User: A helical proline on bacterial hydroxymethylpyrimidine kinase lies at the heart of the patch my 94-residue minibinder is modelled against.

Target: MTSPPPRILSIAGSDSSGGAGVQADIKTITMLGGYAMTAVTAITAQNTVGVQGIVPVSGAMVLQQITSCIADIGVDGVKIGMLHDEDVIGHVAGALEGVRAPVVLDPVMIATSGAALIAPEAVEALRQRLFPLATLITPNLPELAALAGRPLVSKQDMIDAACDLAEATGTAVLAKGGHRVEEAESERIVDVLIVPGARAVAFDHARIDTPHTHGTGCTLSSAIATLLGHGQPLEHAVRLGRQFVLRAIEQAPGFGAGHGPLGHQSVRSDGSRIS

Starting binder: MTYREGVKFMKIIFDEFKDQGPGATKEELRNAMRNFFDLLIPNSKEDKEKLQLYKEAVEEFFDKKDSKDSEAFEEFMLEKFADKIEEEDEAEAQ

Predicted structure:
Amino acid sequence: MTSPPPRILSIAGSDSSGGAGVQADIKTITMLGGYAMTAVTAITAQNTVGVQGIVPVSGAMVLQQITSCIADIGVDGVKIGMLHDEDVIGHVAGALEGVRAPVVLDPVMIATSGAALIAPEAVEALRQRLFPLATLITPNLPELAALAGRPLVSKQDMIDAACDLAEATGTAVLAKGGHRVEEAESERIVDVLIVPGARAVAFDHARIDTPHTHGTGCTLSSAIATLLGHGQPLEHAVRLGRQFVLRAIEQAPGFGAGHGPLGHQSVRSDGSRIS
Amino acid sequence: MTYREGVKFMKIIFDEFKDQGPGATKEELRNAMRNFFDLLIPNSKEDKEKLQLYKEAVEEFFDKKDSKDSEAFEEFMLEKFADKIEEEDEAEAQ
Repeated sequence: MTSPPPRILSIAGSDSSGGAGVQADIKTITMLGGYAMTAVTAITAQNTVGVQGIVPVSGAMVLQQITSCIADIGVDGVKIGMLHDEDVIGHVAGALEGVRAPVVLDPVMIATSGAALIAPEAVEALRQRLFPLATLITPNLPELAALAGRPLVSKQDMIDAACDLAEATGTAVLAKGGHRVEEAESERIVDVLIVPGARAVAFDHARIDTPHTHGTGCTLSSAIATLLGHGQPLEHAVRLGRQFVLRAIEQAPGFGAGHGPLGHQSVRSDGSRIS
Repeated sequence: MTYREGVKFMKIIFDEFKDQGPGATKEELRNAMRNFFDLLIPNSKEDKEKLQLYKEAVEEFFDKKDSKDSEAFEEFMLEKFADKIEEEDEAEAQ
């Protein structure tokens, strides 16, 4: 007899291509042995080459979805993706103040289309209202630079900005930097985990040269949320989540003429390793 | 921040967007760069002026080069700020 699966709530946009958003999150959560629930923040019509339409969901409706899931089913982990304005951010923060489950926040700022997903004033609302409620914040390099309010041109700049963010919020930060900040060109991608009061932990892997990386951020954050929901310690959840993403990239099916989706369905999960 | 560091930063951001999806077309990459600069809030009047110069140079690159090539972008930006970079290098060497 196995334990019931952790109940993982994804608060994110809907991606009709299936490659990112709640679609990627559902796939990731399910493949890692979790039970997926969603609170959809926007409905997009998109494919591998672009976004053709967007219908935002009001903060009140996002809150209703969260409340419906938590009040009846409950929650063991939360992943937060795209939040388009201060209204949605406020409703989500209010809903999560009473939640004791781990919260992984992906501070998404720029859409795949290049469109801004968040106004500058909403970035401050994220920092003030949601970051303190998060267990982990997973900015990429542009997002970290925007949050730090300064250029990041070296690995030390990236680490310093992540440390400042972690100290200011009391929240762990996984800075996703990669080879872009290396002095010499490197085939290694480096991410750095900063936990307040602990030593920095670096994770690295060989770069995989492929255009089929759509949904990588969503997949990483929902993988970590699921693994935390299983009770894994944060550092180990990050390590396993990164491994899941790498395998999903390697197994990408090659669909579409643009940036295609990951191969979530092909990543084998060994339940004994999770338990 | 020096102008040389600023050019390096812009190339880093340009390459990040190319790898993460917005780089599928020149217009998507242009939009990503433009919208990213709007999220940067400068801490001083000097930084605000430098950011505006960088933003204008990025728009000029897309207007003139009709390209999303990373090396072409870096070369354009280095040439655009060549005099300012040389002044900074000479001051630092003294």

How do they meet?

Expert: The structures and outcomes here all come from computation, with no experiment behind them. That proline, the target's Pro142, meets Ile13, Glu16 and Phe17 of the binder's first helix and Phe36 of its second. Every residue I number above 100 is the target's, and all mutations are in the binder.

User: Briefly, what do G21A and N43Q do to binding?

Expert: They are predicted to improve it. Loop position 21 only grazes Thr112 and His259, and position 43 in the second helix grazes Gly149, both before and after, so the contacts don't explain the gain. This mutant becomes the working design.

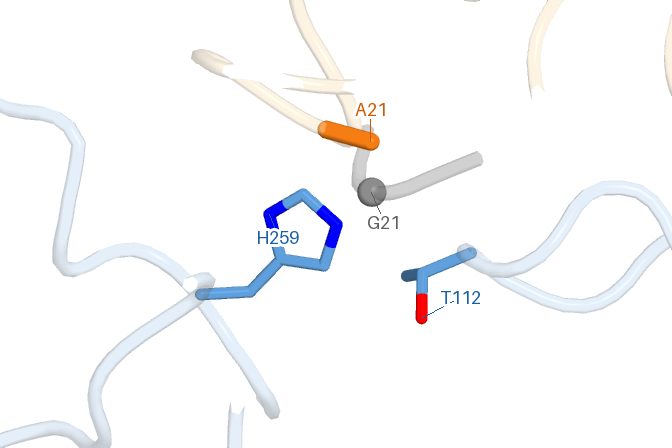
G21A near target Thr112 and His259, with the old side chain gray, the new one orange and target residues blue. Throughout, dashed lines are the polar contacts of just the one model drawn; the text counts only contacts that most of the models share.

User: What's the verdict on N35S?

Expert: No real change is predicted. In the second helix, serine keeps asparagine's hydrogen bond to the Gly114 backbone and its contact with Ala116, adding Ile110 packing and a bond to Ala116's backbone. Either small polar residue seems to serve. Asn35 stays.

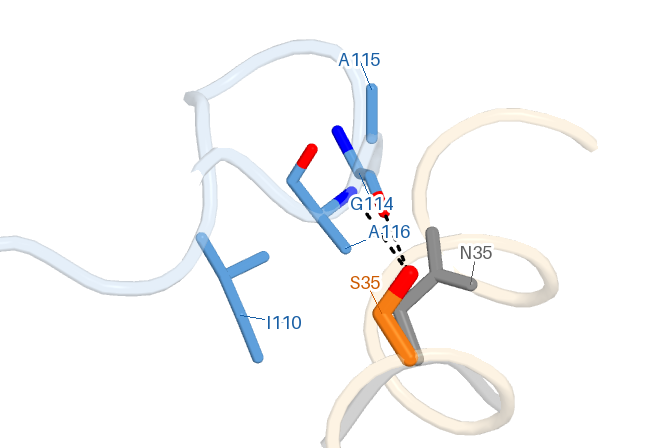
N35S beside target Ile110, Gly114 and Ala116.

User: Would a mutant with I13V, N31A and D38E be a stronger or weaker candidate?

Expert: Neither; it is modelled as equivalent and isn't kept. Val13 still rests on Pro142, while second-helix positions 31 and 38 let go of Gly114 and Pro120. The binder shifts, gaining contacts with Leu141 and His259 and losing some with Val153, which may even out.

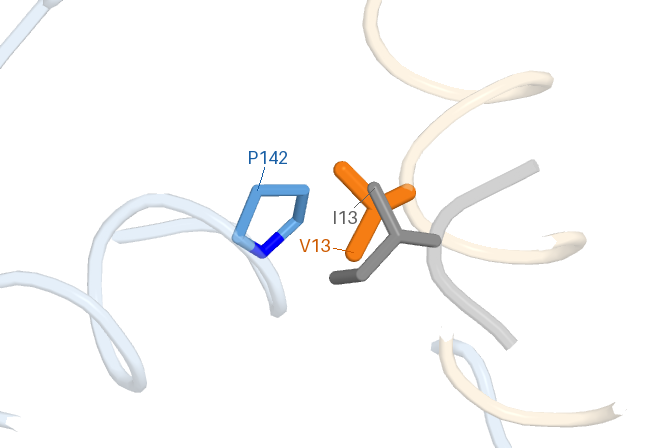
I13V beside target Pro142.

User: With L40Y, would the binder hold on more firmly?

Expert: Yes, by prediction. Leu40, in the second helix, rests on Ala146, whereas tyrosine spreads across Ala145, Gly149 and Arg150. Small alanine and glycine residues probably leave a shallow surface that suits a flat ring. Tyr40 joins the working design.

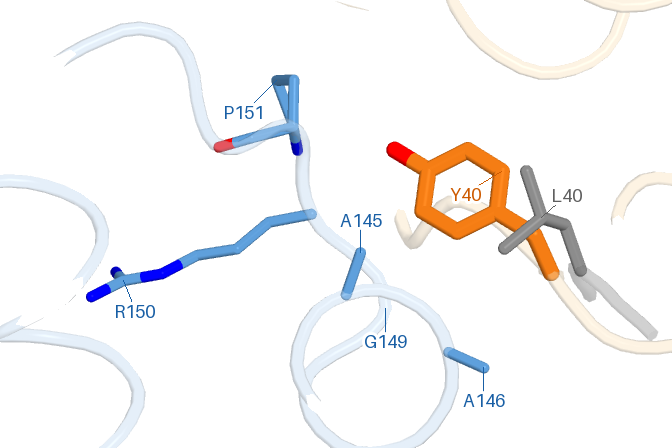
L40Y with target Ala145, Ala146, Gly149 and Arg150.

User: In short, Q20E and binding?

Expert: No effect is expected. Gln20, ending the first helix, brushes Thr112, Asn140 and Pro142. Glutamate hydrogen-bonds to Asn140, but the cost of stripping water from its charge may cancel that. Gln20 stays.

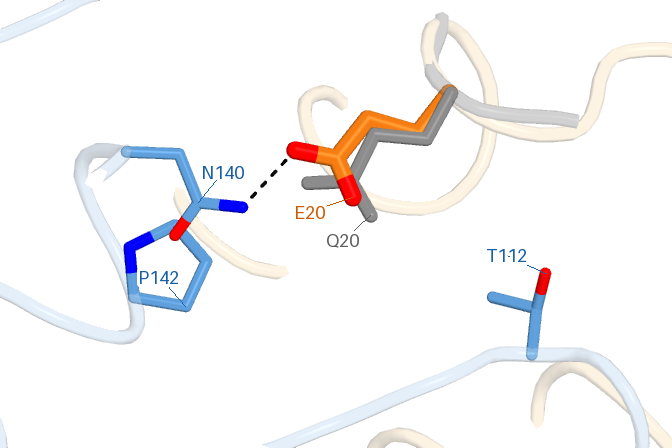
Q20E near target Thr112, Asn140 and Pro142.

User: What's the verdict on A24L, D38N and S44A?

Expert: Favorable: stronger predicted binding, and all three carry forward. Their own contacts are faint. In the loops, Leu24 adds Thr112 to a brush with His259, and Ala44 newly nears Gly149; helical Asn38 still skims Pro120. The gain may be indirect, since Gln20's backbone now bonds to Thr213 and Glu28 to His259, but no single mutation can be credited.

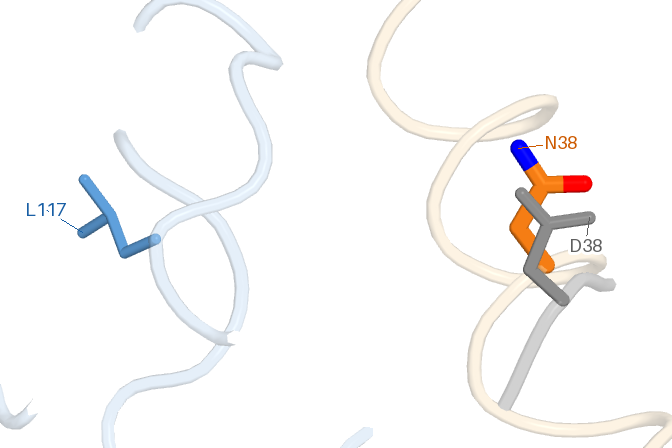
D38N near target Leu117.

User: Would E5R with G23E make a stronger or weaker candidate?

Expert: An equivalent one, the predictions suggest. Arg5 in the first helix settles closer on Val153 and forms a salt bridge with Asp157, and loop position 23 trades a brush with His259 for packing on Pro211. Losing Lys8's hydrogen bond to Val153 may offset this. Neither is kept.

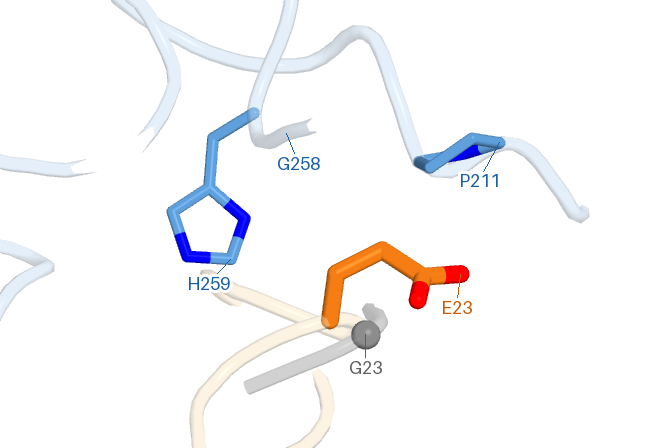
G23E near target Pro211, Gly258 and His259.

User: Would K45Y give a firmer hold?

Expert: No, a looser one is predicted. In the loop after the second helix, Lys45 makes a backbone-to-backbone hydrogen bond with Gly149. Tyrosine lies on Pro151 instead, and the second helix's contacts rearrange. The ring perhaps pulls the loop out of position, so Lys45 stays.

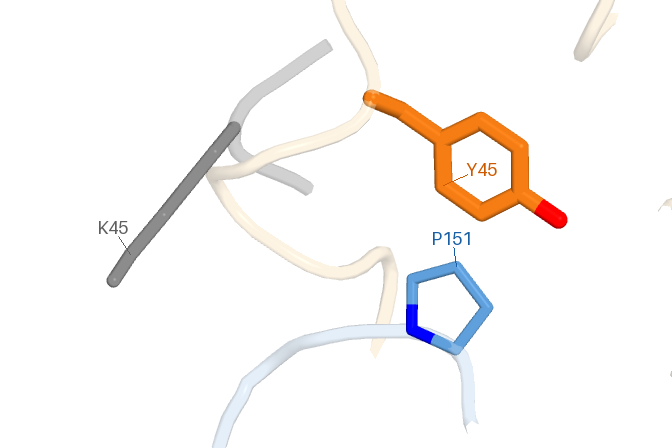
K45Y near target Pro151, with the old binder laid onto the new pose.

User: Briefly, F9L, L39K and Y40Q together?

Expert: They greatly impair predicted binding and are dropped. In the working design, first-helix Phe9 covers Ala145, Pro151 and Leu152, second-helix Leu39 sits among Met109, Ile110, Ile118 and Pro120, and Tyr40 bonds to Arg150's backbone. The mutant can't be placed reliably, so its contacts are unknown. Removing two rings while putting charge into a hydrophobic patch is a plausible cause.

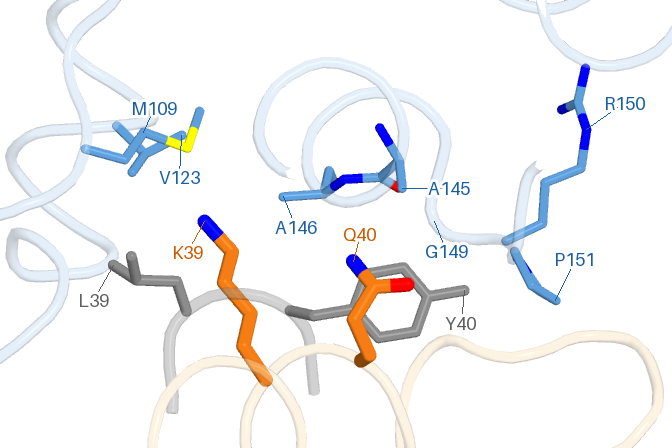
Y40Q and L39K with target Met109, Ala145, Gly149 and Arg150.

User: And the verdict on A32Q with Y40V?

Expert: Unfavorable: weaker computed binding, so neither stays. In the second helix, Gln32 packs on Ile110 and Gly114, which alanine only skimmed, and bonds to the Ala111 and Thr112 backbones. But Val40 loses Ala145 and Arg150, and Lys45's bond to Gly149 goes too. Valine's short reach may outweigh the additions.

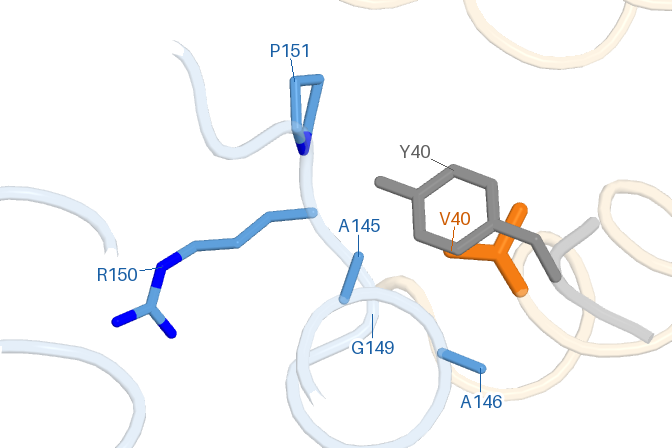
Y40V with target Ala145, Ala146, Gly149 and Arg150.

User: Is a mutant with P22Y, N31Y and Q43Y stronger or weaker?

Expert: Weaker, as modelled, and it is set aside. Loop residue Tyr22 keeps Thr210 and Pro211 and adds bonds to Asp209 and His259, while Tyr31 still meets Gly114. Tyr43 gives up glutamine's Ala146 contact and Arg127 hydrogen bond, turning toward Pro120 and Glu124. That exchange, or losing proline's rigidity, could be responsible; the contacts don't settle it.

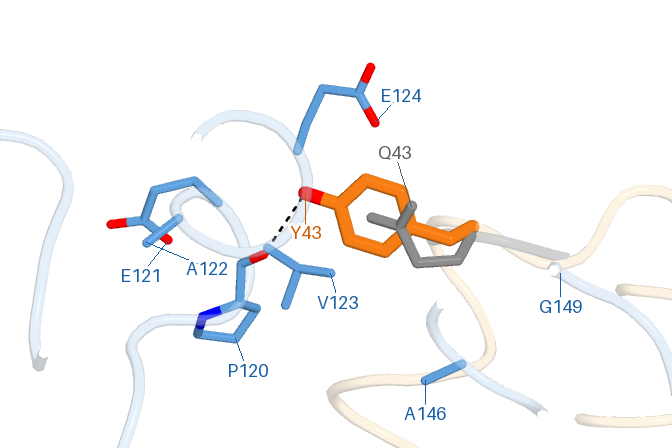
Q43Y with target Pro120, Val123, Glu124 and Ala146.

User: With Y40H and A44P, would the binder grip more firmly?

Expert: No, far less firmly in the prediction. His40 keeps only Gly149 from tyrosine's footprint, Pro44 loses alanine's light touch there, and Gln43 leaves Val123 and Arg127. The smaller, more polar ring may cover too little, and proline may distort the helix exit. Neither is kept.

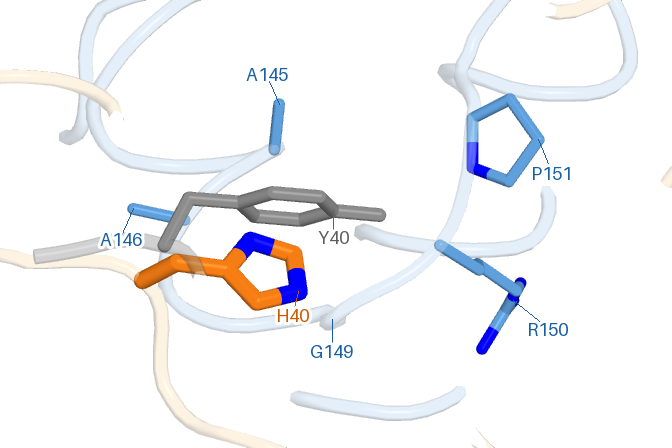
Y40H with target Ala145, Gly149 and Arg150.

User: A32S and binding?

Expert: Unchanged, by prediction. Like alanine, serine just skims Ile110 and Gly114, now also Ala111, so its hydroxyl apparently adds little. Ala32 stays.

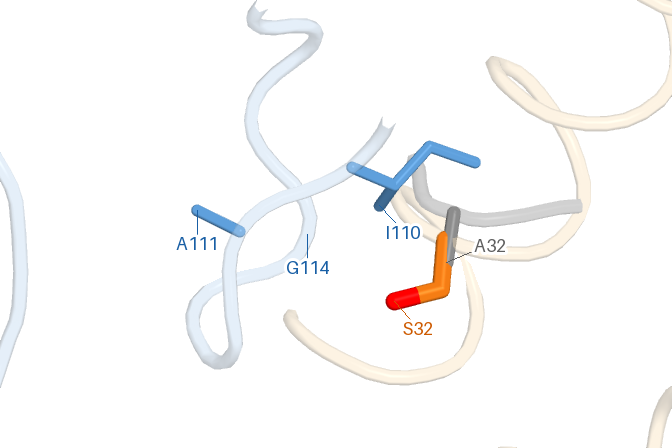
A32S near target Ile110, Ala111 and Gly114.

User: What's the verdict on A21L, P22E and L24D?

Expert: Indifferent: no real change in computed binding. Leu21 and Glu22 engage Thr112 and His259, and Asp24 settles on His259. However, position 22 leaves Thr210 and Pro211, and the bonds from Gln20 to Thr213 and Glu28 to His259 disappear. The loop seems to swap one arrangement for a comparable one, and the working design stands.

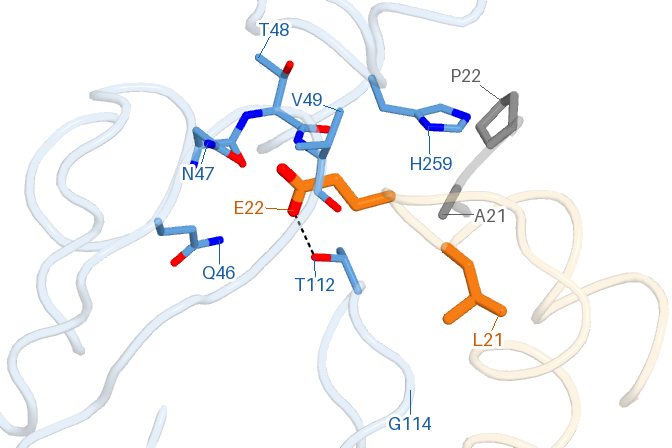
P22E and A21L near target Val49, Thr112 and His259, with the old binder laid onto the new pose.

User: Would K8R with F9Y be a stronger or weaker candidate?

Expert: Much weaker, the predictions suggest, so both are dropped. In the first helix, Arg8 keeps lysine's bond to the Val153 backbone but not its packing. Tyr9 retains Pro151 and Leu152 but moves from Ala145 to Val153, and Lys45 ends up near the like-charged Arg150. A hydroxyl may suit this nonpolar spot poorly, though the two mutations can't be separated.

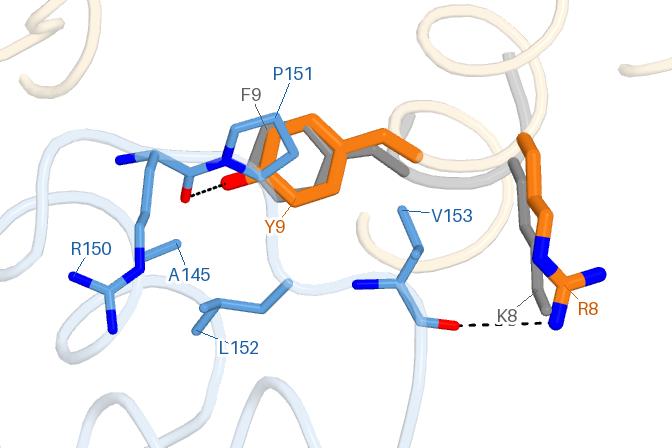
F9Y and K8R with target Ala145, Pro151, Leu152 and Val153.

User: Would L39Q and Y40D tighten the hold?

Expert: No, it is expected to be far looser. Gln39 only grazes the hydrophobic patch leucine fills, and Asp40 loses all of tyrosine's contacts, merely brushing Pro120. Gln43 also leaves Val123 and Arg127. These polar side chains probably can't replace the nonpolar packing, and neither is kept.

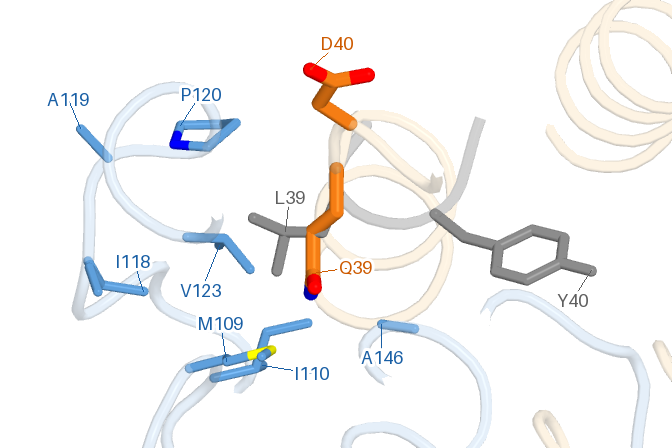
L39Q and Y40D with target Met109, Ile110, Pro120 and Ala146.

User: Which design is best overall?

Expert: The one carrying G21A, A24L, D38N, L40Y, N43Q and S44A. It is predicted to bind far better than the start, with a confidently modelled interface.

Final binder: MTYREGVKFMKIIFDEFKDQAPGLTKEELRNAMRNFFNLYIPQAKEDKEKLQLYKEAVEEFFDKKDSKDSEAFEEFMLEKFADKIEEEDEAEAQ

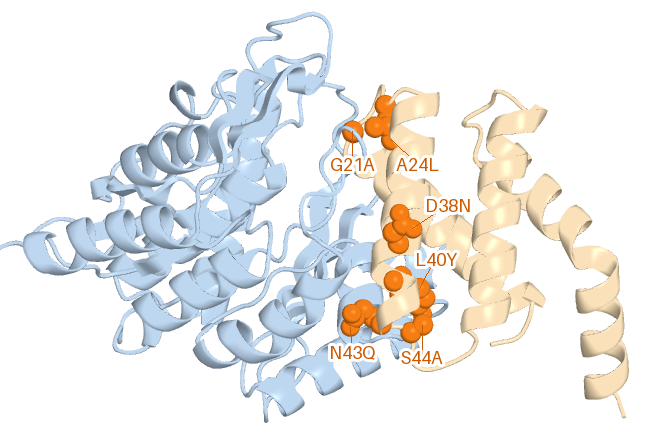
The whole final complex, with the target pale blue, the binder pale orange and side chains that differ from the start as orange spheres.

User: So what does this target want from a binder?

Expert: The predictions favor a nonpolar center with polar edges. The clearest preference is tyrosine at binder position 40, lying across Ala145, Ala146 and Gly149 and bonding to Arg150's backbone. Leucine at 39 and phenylalanine at 9 appear to suit their hydrophobic patches, though that evidence comes from combined mutations. Nonpolar Ile13, Phe17 and Phe36 surround Pro142. At the edges, Lys8, a small polar residue at 35 and the Lys45 backbone bond to target backbone, while Gln43 reaches Arg127.

The loop at 21 to 24 tolerates considerable change, but extra contacts there need not help. The predictions argue against tyrosine at 45, against tyrosines at 22, 31 and 43 together, and against combinations that shrink position 40, make 39 polar or charged, or replace Phe9.